Q: An aspartate on one of the target's helices is surrounded by a nanobody's loops. The target is ribosome hibernation promotion factor from Spirochaetota: MTVRGIRYNPSDETREFLDKKLQKLQFAEGYLHDLDIVMTRETEGQGFHLDAKLHFSWGTIKMVSYDCYELYEGIELLTDKIEATARKEKSKIKEH

The starting nanobody is: EVQLVESGGGLVQAGGSLRLSCVASGIGIKFAIMAWYRQPPGNERDWVATIGFTTIDYADSVKGRFTVSRDNAKNTLYLQMNSLEPEDTATYYCWDYLNKIWGQGTLVTVSS

In silico complex, binder last:
């Protein structure tokens, strides 16, 4: 699992905020093996592009992303998208 | 039911080492924010260390001597305590941030 920045170095406070939001993923602990997050500061303006790479125990890899002006709002919405994606992927294997 | 159960405490000579365990049930620890606290006799609980998914942090008084870690397969949080001093004598508790749950504690006594 990694959290890194491109043109941005995530502070301790940013990492703590992310960790607080990731606690909502407790339901997926048994099958979301790994999570990689990249926070890219845009070259123009004040925004960020957030990427997440989800590694599932059955080998599937899923990518989600989010564009934002406010980093902490973007992190919250990205983690919501991660949660929704994990629930969706679990539903696919549960049916079979 | 969420439960945290600490173990591994005991009597140890100054300079010695102990490893404490905190076994969680009813909650997974992979994405949890968890902490170790300690309560010296007759005093308030003091923060020792915190571990999250991307962060680890220590109180200044234990940096370089204590290491927090976890084993996700065993759903267990660890505190490795090295170079123990009599001032480390306390009941040690693990804590889960999200659910606000304490363990019952394990006593560590460091003799000079």
């Amino acid at each position: 699992m990694t959290v890194r920045g491109i043109r941005y170095n995530p502070s301790d406070e940013t990492r703590e905020f992310l960790d607080k939001k990731l606690q909502k993923l407790q339901f997926a602990e048994g099958y979301l093996h790994d999570l990689d997050i990249v926070m890219t500061r845009e070259t123009e303006g004040q925004g960020f592009h957030l990427d997440a790479k989800l590694h599932f125990s059955w080998g599937t890899i899923k990518m989600v992303s989010y564009d934002c002006y406010e980093l902490y709002e973007g992190i919250e919405l990205l983690t919501d998208k991660i949660e929704a994606t994990a629930r969706k992927e679990k539903s696919k294997i549960k049916e079979h | 039911e969420v439960q945290l159960v600490e173990s591994g405490g005991g009597l140890v000579q100054a300079g010695g080492s102990l490893r404490l365990s905190c076994v969680a049930s009813g909650i997974g620890i992979k994405f949890a924010i968890m902490a170790w606290y300690r309560q010296p006799p007759g005093n308030e609980r003091d923060w020792v260390a915190t571990i999250g998914f991307t962060t680890i942090d220590y109180a200044d008084s234990v940096k370089g001597r204590f290491t927090v870690s976890r084993d996700n397969a065993k759903n267990t949080l660890y505190l490795q305590m090295n170079s123990l001093e009599p001032e480390d004598t306390a009941t040690y508790y693990c804590w889960d941030y999200l659910n606000k749950i304490w363990g019952q504690g394990t006593l560590v006594t460091v003799s000079s």

How do they meet?

A: The aspartate is D19, numbering each chain sequentially. The binder's CDR2 hydrogen-bonds to it, while CDR1 lies along target L22, Q23, L25 and E29. All structures and outcomes here are computed, with nothing measured in an assay. Each variant is compared with the template, the best binder design so far.

Q: Claim: the G52->R/L98->F variant and the template bind about equally. True or false?

A: False; predicted binding is far worse. In the template, CDR2's G52 grazes target D19 and CDR3's L98 rests against target Q23. Both replacements are bulkier, but the variant cannot be placed reliably, and either could be responsible.

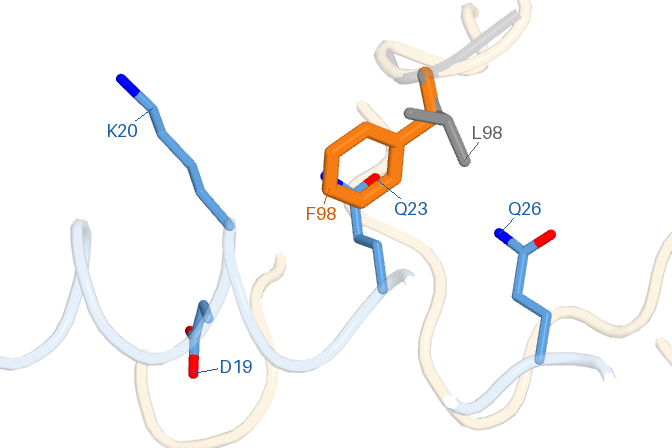
L98->F overlaid on the template's pose near target D19, K20, Q23 and Q26, with the old side chain gray, the new orange and target residues blue. Throughout, dashed lines are the polar contacts of just the one model drawn; the text counts only contacts that most of the models share.

Q: Verdict on K30->R/T54->L?

A: Predicted to be detrimental. In CDR1, R30 adds a salt bridge to target E29. In CDR2, L54 reaches target L18 but lacks threonine's hydroxyl, losing hydrogen bonds to target D19 and the R15 backbone. Binder F31 also slips off target E29 and L32. The polar losses may outweigh the gains.

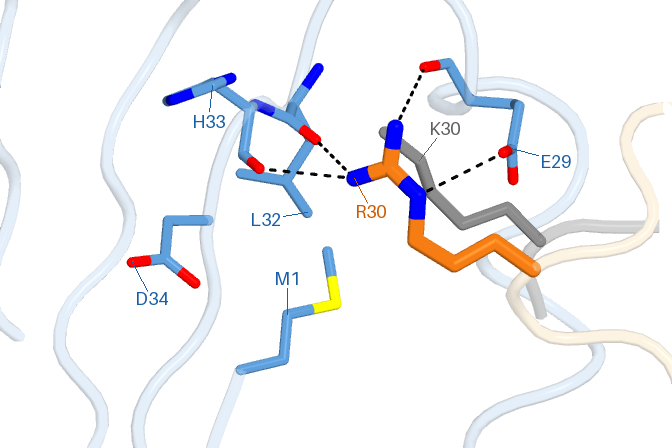
K30->R with target M1, E29, L32, H33 and D34.

Q: Sort L98->F alone into one of three bins: stronger binder, weaker binder, or no change.

A: Much weaker in the prediction, with no dependable placement. The ring may not fit where leucine meets target Q23. This mutation alone could account for the first result.

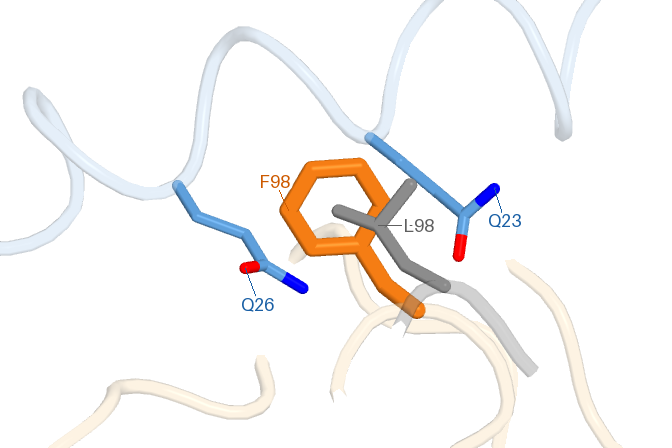
L98->F beside target Q23 and Q26.

Q: True or false: F31->G/F53->Y binds about as well as the template?

A: False; it is computed to be far worse, and its position is uncertain. CDR1's F31 covers target L22, L25 and L32, while CDR2's F53 touches target M1, L22 and L35. Glycine removes a whole ring from this hydrophobic patch, a plausible cause, though the pair cannot settle it.

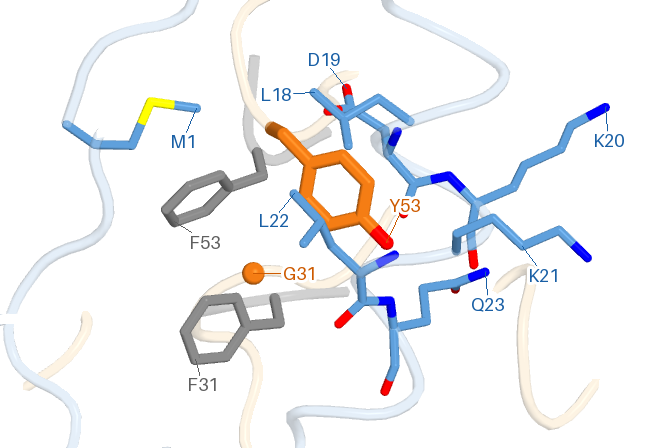
F31->G/F53->Y overlaid on the template's pose near target M1, D19, L22 and Q23.

Q: Your verdict on I33->Q?

A: Strongly detrimental, by prediction, and no trustworthy complex emerges. CDR1's I33 lies against target D19, K20 and Q23. Even polar residues have carbon stems, which a branched hydrophobic side chain probably covers better than glutamine does.

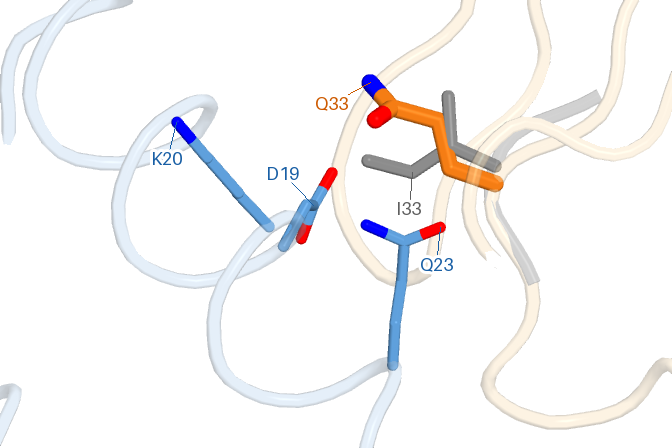
I33->Q with target D19, K20 and Q23.

Q: Is K30->R/T54->F stronger, weaker or unchanged?

A: Weaker, as modelled. R30 again pairs with target E29. F54 reaches target T2, L18 and L22 but gives up the hydroxyl's hydrogen bonds, and binder I33 loses its backbone bond to target Q23. Both hydrophobic replacements suggest the hydroxyl matters, but both come with K30->R, so blame remains open.

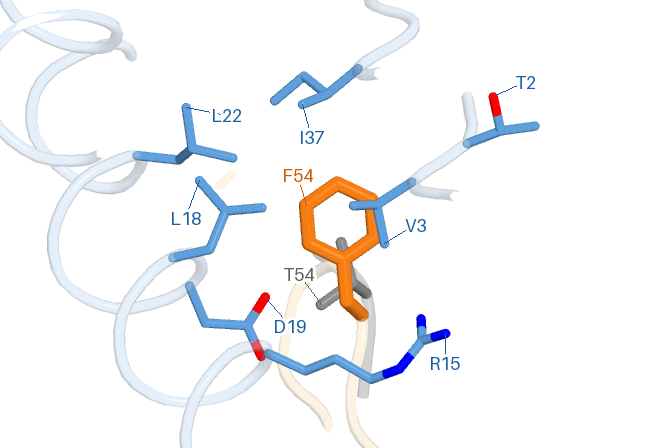
T54->F among target T2, V3, R15, L18, D19 and L22.

Q: Claim: T55->H leaves binding about the same. True or false?

A: False; it is predicted to bind better and becomes the template. CDR2's T55 touches target R15 and E16 and hydrogen-bonds to D19. Histidine gives up the side-chain bond, keeps the backbone one and extends to target D12. Wider coverage of this charged helix by a polar ring probably pays. Binder T54 also gains target L18, while L98 leaves target Q23.

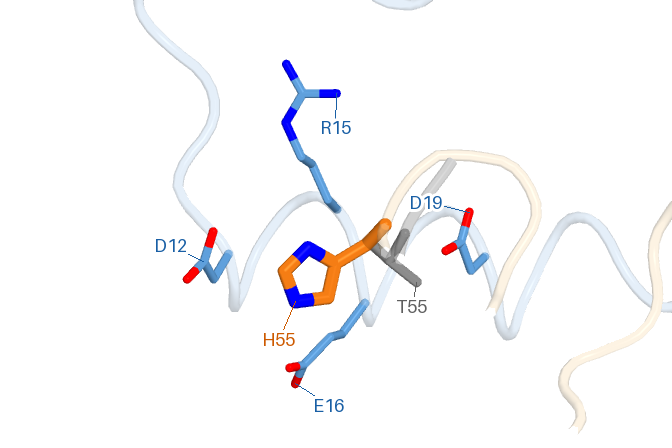
T55->H with target D12, R15, E16 and D19.

Q: Verdict on N99->R?

A: Neutral in the prediction, so the template stays. CDR3's N99 has no steady partner, whereas the longer arginine hydrogen-bonds to target Q26, and binder Y97 meets target K20. These additions bring no clear benefit, perhaps because water competes for such a bond.

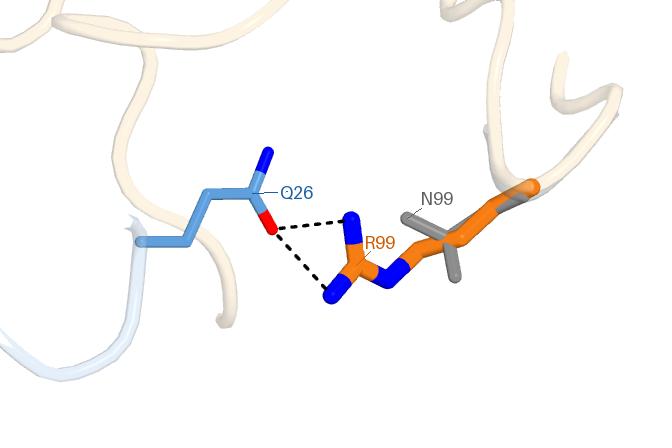
N99->R beside target Q26.

Q: Which bin for F31->Y: stronger, weaker or no change?

A: Far weaker, as computed, with no reliable binding position. F31 nestles among target L22, L25, E29 and L32. An added hydroxyl may be crowded there, or buried without a partner.

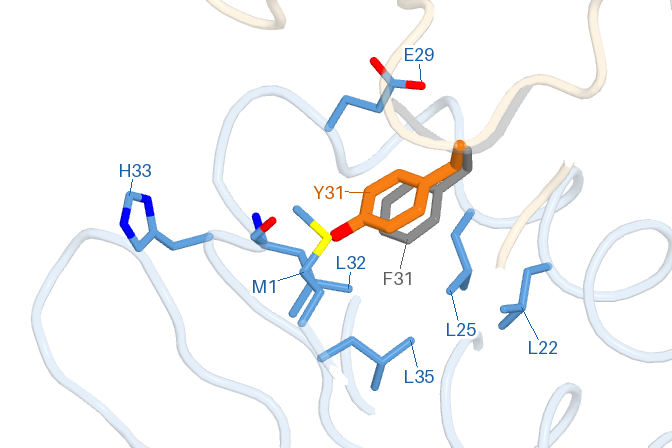
F31->Y overlaid on the template's pose among target L22, L25, E29 and L32.

Q: True or false: I29->R roughly matches the template?

A: False; the prediction is far worse, and the binder finds no convincing placement. CDR1's I29 contacts target E29 only through a backbone hydrogen bond, which arginine could also make. The contacts do not explain this result.

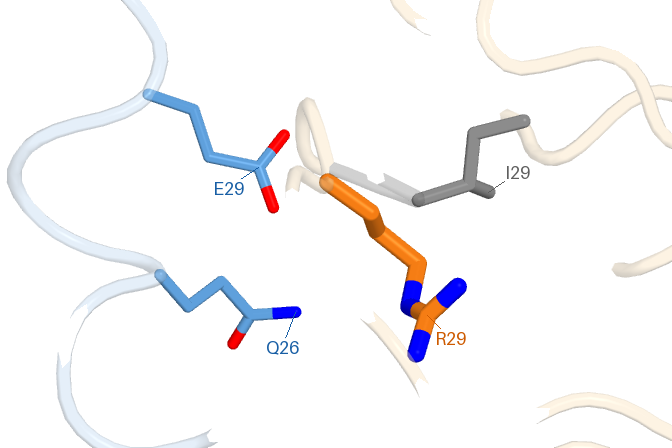
I29->R overlaid on the template's pose near target Q26 and E29.

Q: What is the verdict on F53->Y alone?

A: Predicted to be beneficial, and it is carried forward. The ring stays against target L22 and L35, trades M1 for T2, and gains a hydrogen bond to the L35 backbone. Here the hydroxyl has a partner, which likely explains the gain, though binder Y97 also picks up target K20. This points to F31->G as the problem in the earlier pair.

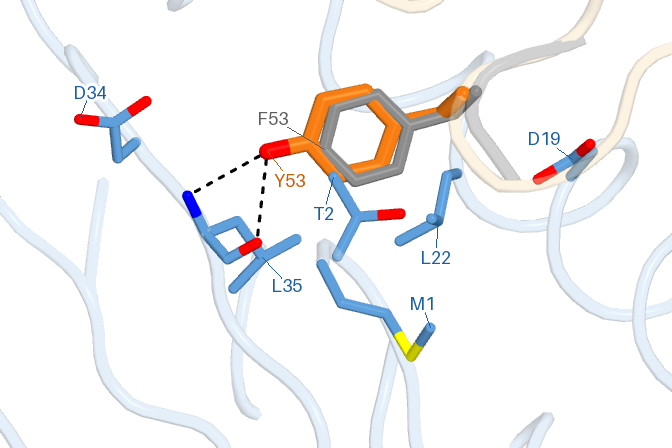
F53->Y with target M1, T2, D19, L22, D34 and L35.

Q: Sort D57->S/N99->R: stronger, weaker or no change?

A: Stronger, as modelled, making this the template. CDR2's D57 sits near target E16, negative beside negative; serine removes that charge and makes no steady contact. R99 again bonds to target Q26. Since N99->R was neutral on an earlier template, relief of repulsion is the likelier cause, but D57->S is never tried alone.

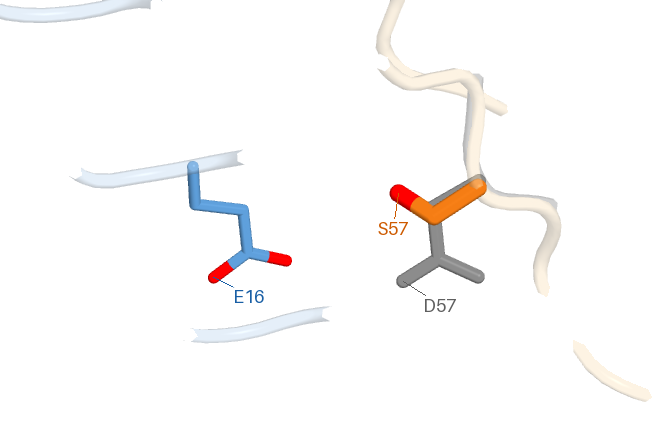
D57->S near target E16.

Q: Claim: reverting with H55->T makes little difference. True or false?

A: False; predicted binding is worse. Threonine recovers its side-chain bond to target D19, and binder Y53 gains one to target D34, yet contact with target D12 disappears. Histidine's reach again seems worth more than extra hydrogen bonds.

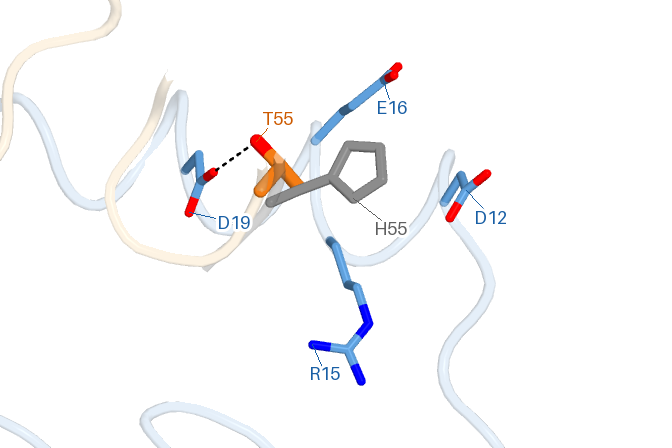
H55->T with target D12, R15, E16 and D19.

Q: Verdict on Y53->F?

A: Detrimental, as computed. Phenylalanine still touches target L22 and L35 but shifts from T2 to M1 and cannot bond to the L35 backbone. That supports a role for tyrosine's hydroxyl.

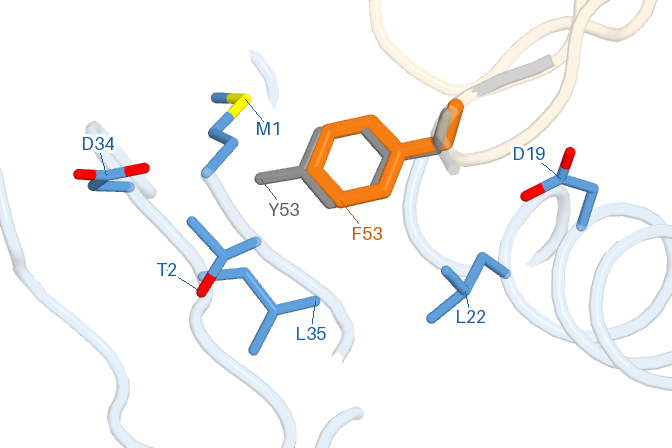
Y53->F with target M1, T2, D19, L22, D34 and L35.

Q: Does G52->S come out stronger, weaker or unchanged?

A: Much weaker in the prediction. Where glycine only brushes target D19, serine presses against it and forms a hydrogen bond. However, binder Y53 and H55 lose their backbone bonds to D19, and H55 leaves target E16. Even a small side chain seems to disturb the loop's grip.

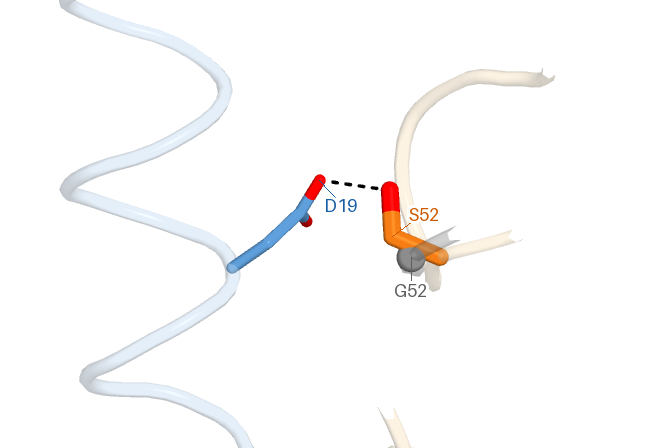
G52->S beside target D19.

Q: True or false: Y53->L binds about as well as the template?

A: False; it is predicted to be far worse. Leucine keeps the backbone bond to target D19 and touches M1, but loses T2, L22 and L35. Binder F31 also leaves target L22, and new contacts, including binder H55's bond to target E16, do not compensate. Filling this patch apparently takes an aromatic ring.

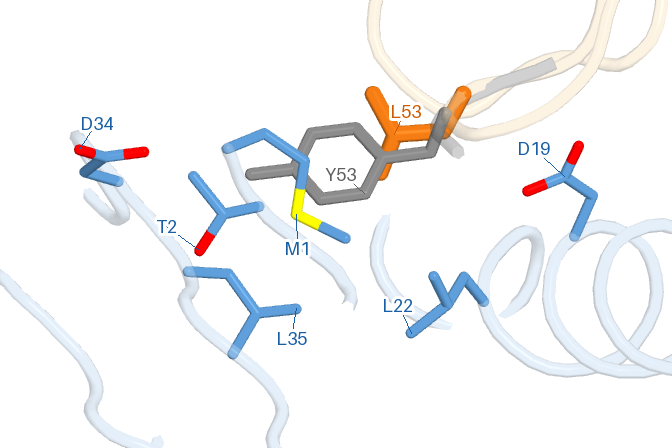
Y53->L with target M1, T2, D19, L22, D34 and L35.

Q: Which design is best overall?

A: The one carrying F53->Y/T55->H/D57->S/N99->R. It is predicted to bind far better than the start, with a confidently modelled interface. Its sequence is: EVQLVESGGGLVQAGGSLRLSCVASGIGIKFAIMAWYRQPPGNERDWVATIGYTHISYADSVKGRFTVSRDNAKNTLYLQMNSLEPEDTATYYCWDYLRKIWGQGTLVTVSS

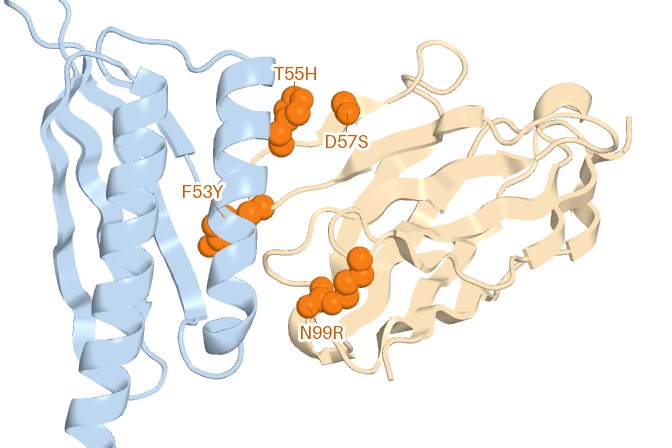
The final complex, target pale blue and binder pale orange, with side chains that differ from the start as orange spheres.

Q: What does this target want from a binder?

A: The predictions favor a CDR2 that cradles target D19 with the backbone of positions 53 to 55, with glycine at 52 leaving room. They favor tyrosine at 53 for target L22 and L35, histidine at 55 to reach target D12, and probably threonine's hydroxyl at 54 and no negative charge at 57, near target E16.

In CDR1, they favor phenylalanine at 31 against the target's leucines, isoleucine at 33 along the helix, and keeping I29 and K30, whose backbones bond to target E29. Arginine at 99 is tolerated.

They argue against arginine at 29, tyrosine at 31, glutamine at 33, leucine at 53 and phenylalanine at 98. Above all, they disfavor adding a hydrogen bond at the expense of the backbone's hold on target D19.